# Nanobody variants against ribosome-binding factor A

The target is ribosome-binding factor A from Listeria innocua serovar 6a.

Target sequence: MNVRANRVSEQMKKELGDILNRKIKDPRLGFVTVTGVDVTGDLQEAKVFISILGTDKEKENTLLALEKAHGFIRSEIGRRIRLRKVPEMSFEIDNSIAYGNRIDELLRDLNNDQ

Starting nanobody, numbered sequentially along the chain: EVQLVESGGGLVQPGGSLTLSCAASGFIIRIYEMAWYRQAPGKKRELVAGIREIGVTGYMDSVKGRFTISRDNAKNSVYLQMNSLRAEDTAVYYCATRADIYDGDDSLVKFLWGQGTLVTVSS

Co-folded model of the target and the binder:
């Protein structure tokens, strides 16, 4: 068996980015970036870090929209990633110094691939 | 093949206005979120404004009310109208999207961005 938690985390980050940006049409969902996903070693839980451009109220509305779409998001993840059970997801706003580092990392990856 | 090309930067006085343009080629922006980032000398890149496929916009606090992001899907282009410019807005501005890069490969999420266009706000 290989270490799956990191691989599932990266795959979920990719798929959640697509789901949130292209599959959820709810206008109450603001401009959201998935900045990271941490999956527990037993693959039962996933903490999804997001950045939301906007006011505190717009951030609150976005979190509410994500809660209302929870079943849809879980169903989409289940269709895209082959796992015995989709990890239980929780969404957290990423306001830390780590947010800046995650954005820098994404931009550096594009430079290397371009 | 797939690229974003920014234009419209220049030298402007404080309080002035500029319109930045971003032309996409090799893919159609209609189904993608689009964003503007900026990087001032010696600083990290920061997300300035974004627009979702359905038109919902977001802005960083320091530009809200002064900057407006818009898209024109027919021209495959994104714009950033910058008003009431300040010295702190001086930076290279980059148009960006999260796009899957396809050359027969699996769907890989990659951050696509252009060469940037310089905006200098100075007396």
């Amino acid at each position: 068996m290989n270490v799956r938690a990191n691989r599932v985390s990266e795959q979920m980050k990719k798929e959640l980015g697509d789901i949130l940006n292209r599959k959820i049409k709810d206008p109450r969902l603001g401009f959201v970036t998935v900045t990271g996903v941490d999956v527990t070693g037993d693959l039962q839980e996933a903490k999804v870090f997001i950045s939301i451009l906007g006011t505190d109220k717009e951030k609150e509305n976005t979190l509410l929209a994500l809660e209302k779409a929870h079943g849809f998001i879980r169903s989409e993840i289940g269709r895209r990633i082959r796992l015995r059970k989709v990890p239980e997801m929780s969404f957290e706003i990423d306001n830390s110094i780590a947010y800046g580092n995650r954005i820098d990392e994404l931009l550096r990856d594009l430079n290397n691939d371009q | 093949e797939v690229q974003l090309v920014e234009s419209g930067g220049g030298l402007v006085q404080p309080g002035g206005s500029l319109t930045l343009s971003c032309a996409a080629s090799g893919f159609i922006i209609r189904i993608y979120e689009m964003a503007w980032y900026r990087q001032a000398p010696g600083k990290k890149r920061e997300l300035v404004a974004g627009i979702r496929e359905i038109g919902v916009t977001g802005y960083m606090d320091s530009v809200k009310g002064r900057f407006t992001i818009s898209r024109d899907n027919a021209k495959n282009s994104v714009y950033l109208q910058m008003n009431s410019l300040r010295a702190e807005d001086t930076a290279v501005y980059y148009c960006a999207t999260r796009a899957d890069i396809y050359d027969g490969d699996d769907s890989l999420v990659k951050f696509l961005w252009g060469q940037g266009t310089l905006v200098t706000v100075s007396s």

Every structure and binding outcome here comes from computation, not from experiment.

## CDR3 and CDR2

What happens when the starting nanobody, the first baseline, receives R98W, D100E and K110R?

Prediction: Computed binding goes down. In the baseline's CDR3, R98 grazes target K13, G17 and N21, D100 has no steady partner, and K110 rests against target L110. The variant cannot be placed reliably on the target, and no single mutation can be blamed.

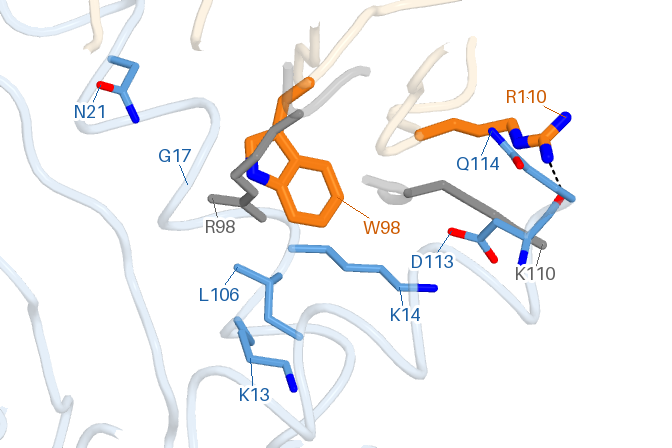
R98W and K110R, with old side chains gray, new ones orange, and target residues including K13, N21 and L106 blue. These views use one predicted model apiece and draw its polar contacts as dashes; the text goes by what most predictions agree on, which may be fewer bonds.

What does K110R do alone?

Prediction: It is predicted to be tolerated, and the baseline stays. Arginine gives up the lysine's contact with target L110, while binder V109 and W113 lose target K14 and N111, respectively. These contacts appear to matter little here.

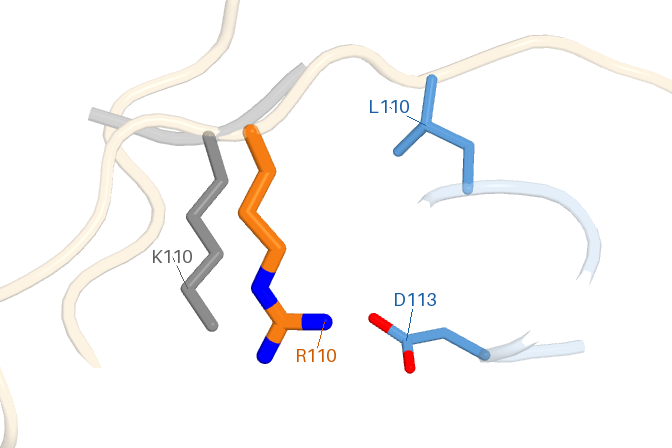
K110R beside target L110 and D113.

How does Y32L in CDR1 fare together with G50A and V56Y in CDR2?

Prediction: The calculation disfavors this variant. Beforehand, binder Y32 brushes target R22, binder G50 lies just within reach of target F31 and L53, and binder V56 sits against target loop residues P27 and G30. The new pose is too uncertain to explain the loss.

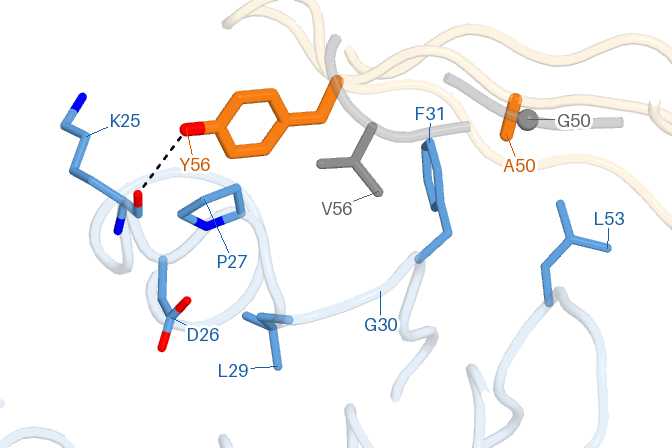
V56Y and G50A near target P27, G30, F31 and L53.

## CDR1 and CDR3 around target N21

What is the effect of E33A in CDR1?

Prediction: Computed binding goes up, making this variant the baseline. Binder E33 hydrogen-bonds to target N21 and lies against both N21 and F31; alanine keeps only a packing contact with N21. Binder R52, V56 and V109 also lose contact with target F31, G30 and K14, respectively.

Lost contacts do not explain a gain. Possibly, confining a charged glutamate beside an aromatic ring costs more than its hydrogen bond repays.

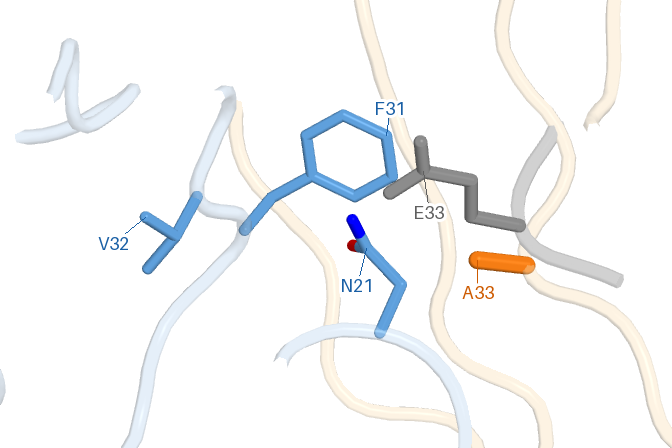
E33A with target N21, F31 and V32.

What follows from combining A33G with D100E and L108I in CDR3?

Prediction: Predicted binding is improved, and all three mutations enter the baseline. Where alanine merely touches target N21, the backbone of G33 hydrogen-bonds to its backbone and side chain. Binder E100 keeps the salt bridge to target R22 that D100 makes in the preceding baseline, and I108 grazes target K14, whereas L108 has no lasting contact.

Elsewhere, binder T97 gains a hydrogen bond to target N21, and binder Y37 and R52 meet target I103 and F31, respectively. Glycine may let the loop approach more closely, but its share of the gain is not isolated.

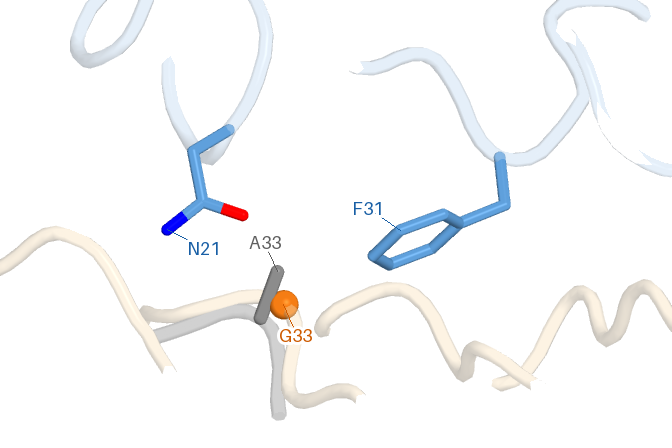
A33G next to target N21 and F31.

How does this baseline respond to R98W?

Prediction: Computed binding goes up sharply, and the mutation is carried forward. Binder R98 lies against target G17 and hydrogen-bonds through its backbone to target N21. Tryptophan keeps both interactions, spreads over target K13, K14, N21 and L106, and hydrogen-bonds to target T33 and the backbone of V34. Binder W113 also picks up target I103.

The broad indole ring seems to fill a space between the target's helices and strand. The first variant also contains R98W yet is disfavored, so the mutation's effect apparently depends on the surrounding sequence.

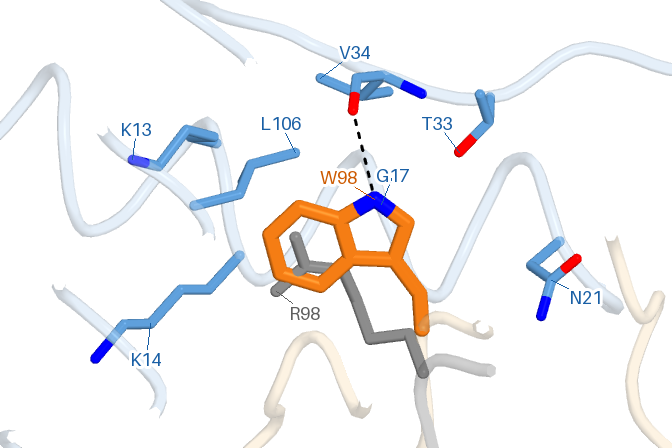
R98W among target K13, K14, G17, N21, T33, V34 and L106.

What about a different aromatic, W98F?

Prediction: It is predicted to impair binding, so W98 stays. Phenylalanine retains only the contact with target G17 and the backbone hydrogen bond to N21, and binder W113 loses target I103. Aromatic character alone seems insufficient: the smaller ring has less reach and no hydrogen-bond donor.

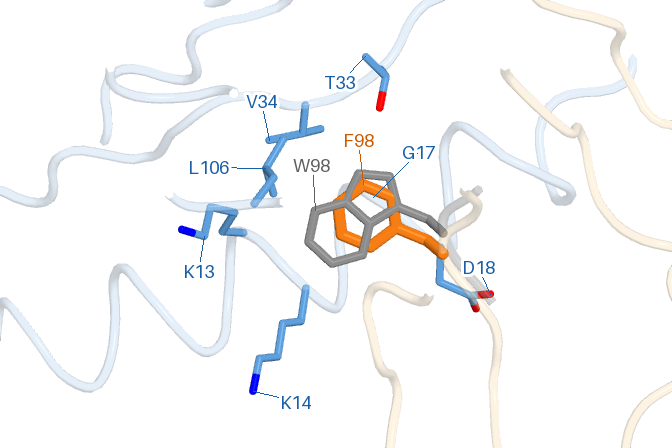
W98F with target K13, K14, G17, T33, V34 and L106.

What does G33H do?

Prediction: The calculation strongly disfavors it, and G33 remains. Histidine preserves glycine's backbone hydrogen bonds to target N21, adds another bond to that residue's backbone, and presses against target N21 and F31. Extra contacts evidently need not help. As with glutamate, fitting a sizeable polar side chain here may cost too much in crowding or lost hydration.

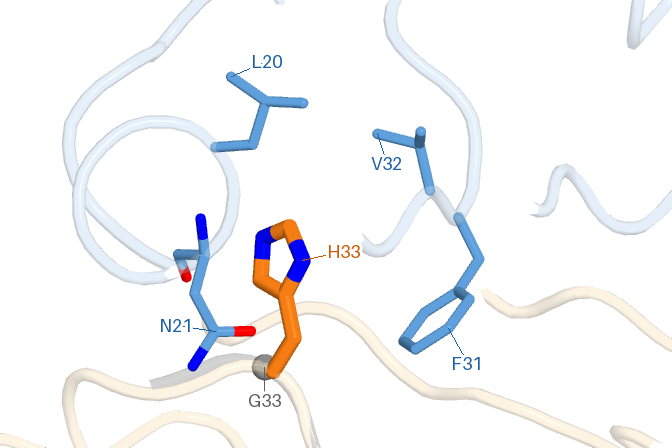
G33H near target L20, N21, F31 and V32.

How do G33E, V109I and F111Y fare together?

Prediction: Predicted binding is greatly reduced, and none is kept. In the baseline, G33 bonds to target N21, V109 lies against target K14 and D18, and F111 meets target L106. The variant yields no dependable pose. Glutamate is a plausible culprit given the E33A result, though the other mutations may contribute.

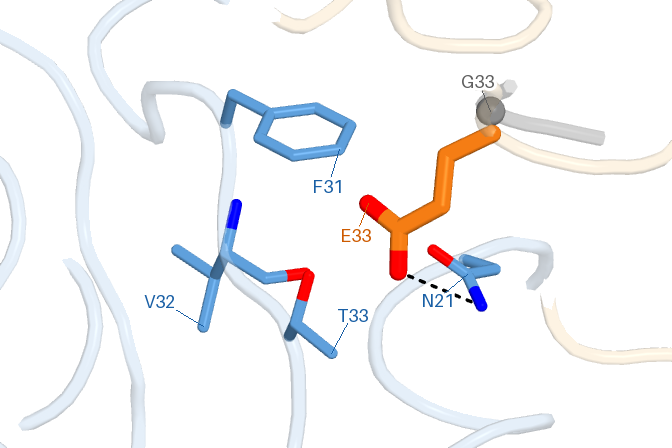
G33E with target N21, F31, V32 and T33.

What comes of reversing a charge with E100R?

Prediction: Computed binding goes down steeply, so E100 stays. The glutamate forms a salt bridge with target R22, and arginine would bring two positive charges together. Repulsion is a reasonable inference, although the variant's own placement is unreliable.

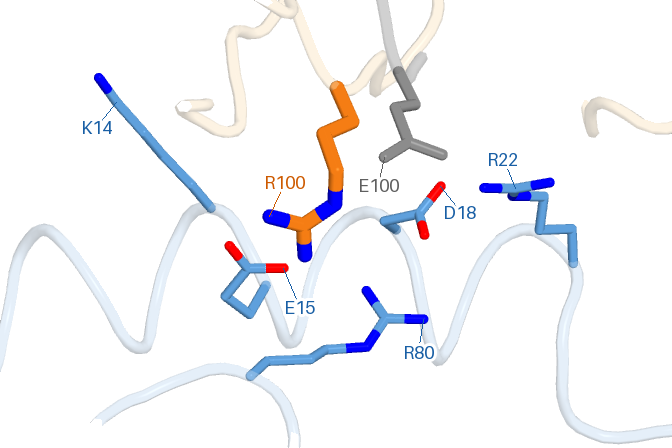
E100R laid onto the baseline pose, near target K14, E15, D18, R22 and R80.

## The ends of CDR3 and CDR2

What does F111Y do by itself?

Prediction: It is predicted to be damaging and is not retained. Tyrosine keeps phenylalanine's contact with target L106 and adds L107, so the contacts do not explain the decline. Its hydroxyl may be poorly suited to this nonpolar helix face.

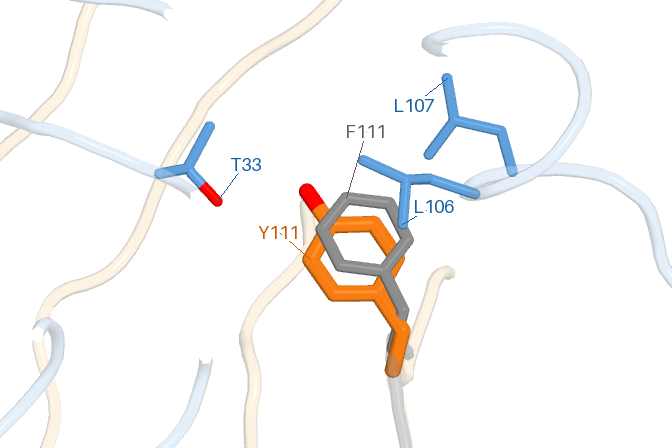
F111Y beside target T33, L106 and L107.

How does G58S in CDR2 affect the interface?

Prediction: Predicted binding is reduced, leaving G58 in place. Glycine only skims target F31 and L53, while serine hydrogen-bonds to the F31 backbone and settles against L53. These additions do not account for the loss; the binder may need glycine's small size or backbone freedom here.

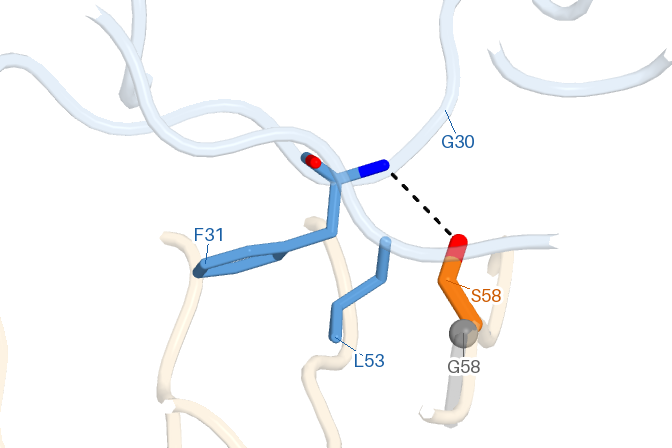
G58S with target G30, F31 and L53.

What is the result of L112N in CDR3?

Prediction: The calculation disfavors it, and the baseline holds. Neither leucine nor asparagine makes a consistent target contact. Any effect is presumably indirect, perhaps through leucine supporting the shape of CDR3.

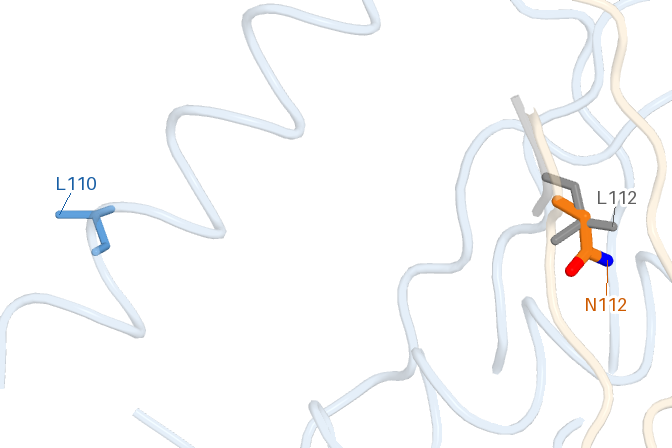
L112N shown with target L110.

What happens with Y59R in CDR2?

Prediction: Predicted binding is essentially unchanged, and Y59 is kept. Either side chain lightly brushes target L53 and G54. Binder K64 loses its salt bridge to target E58, suggesting that this pair contributes little.

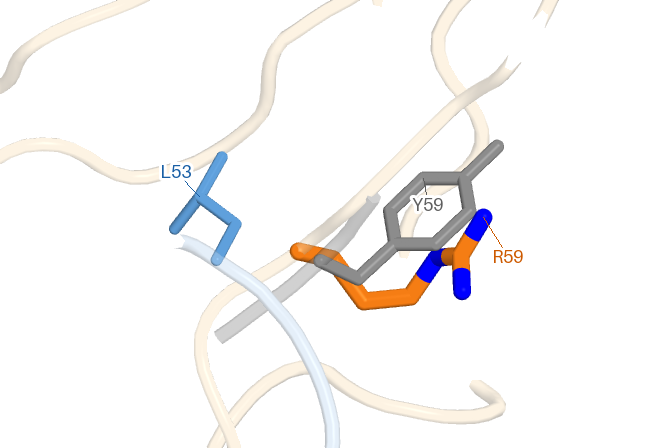
Y59R next to target L53.

## CDR1 with CDR2

How does the combination of Y32L, G33E and V56T fare?

Prediction: It is predicted to be highly damaging, and the baseline stands. Before mutation, binder Y32 leans on target R22, G33 bonds to target N21, and V56 skims target P27, L29 and G30. No trustworthy pose emerges afterward. The result fits a preference for a small residue at 33 without isolating it.

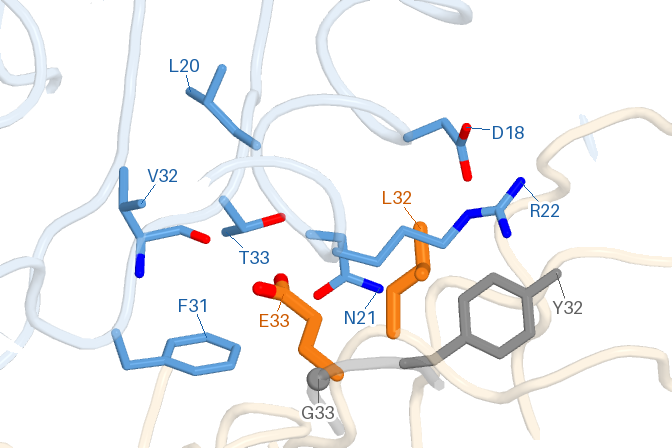
G33E and Y32L laid onto the baseline pose, near target D18, N21, R22 and F31.

What do Y32R, G33P and I54L do together?

Prediction: Computed binding drops a long way, and none is adopted. The original residues contact target R22, N21 and P27, respectively, but the variant's contacts are uncertain. Proline lacks a backbone NH and restricts loop shape, while arginine could repel target R22. Neither explanation is tested separately.

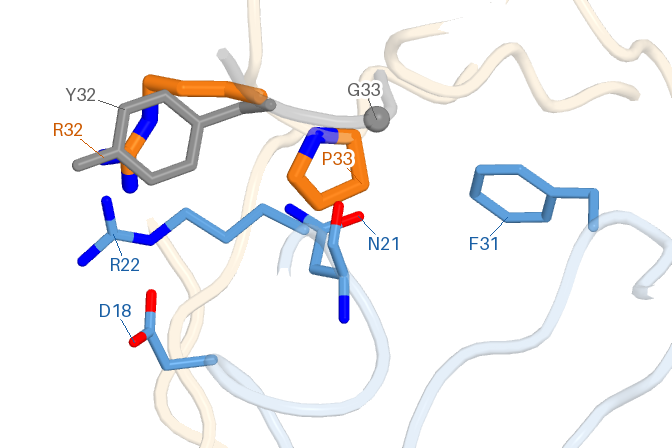
Y32R and G33P laid onto the baseline pose, with target D18, N21, R22 and F31.

## The whole interface

The best design carries E33G, R98W, D100E and L108I, and its predicted binding is greatly improved over the start, with a confidently modelled interface.

Final sequence: EVQLVESGGGLVQPGGSLTLSCAASGFIIRIYGMAWYRQAPGKKRELVAGIREIGVTGYMDSVKGRFTISRDNAKNSVYLQMNSLRAEDTAVYYCATWAEIYDGDDSIVKFLWGQGTLVTVSS

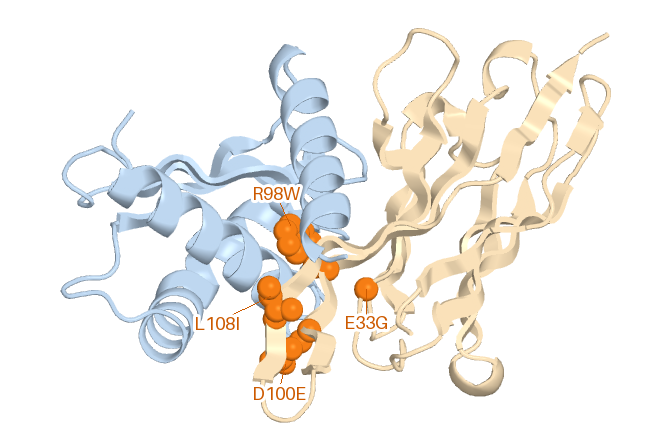
The final complex, with the target pale blue, the binder pale orange and side chains that differ from the start as orange spheres.

The predictions favor a binder centered on target N21, which makes hydrogen bonds with binder G33, T97 and W98. Position 33 does best with little or no side chain. Position 98 favors tryptophan, whose broad ring offers both packing and hydrogen bonding, and position 100 favors an acidic residue opposite target R22.

Around this center, binder Y37, F111 and W113 present aromatic rings to the target helix bearing I103, L106 and L107. Binder R52 hydrogen-bonds to the target loop backbone at I24, D26 and L29, while binder E53 and K44 pair with target K25 and D104, respectively. Of these binder positions, only 111 is tested by mutation.

The predictions argue against bulk at 33, a smaller ring at 98, positive charge at 100, serine at 58, tyrosine at 111 and asparagine at 112. They appear to favor side chains that match the local space and polarity over those that simply add contacts.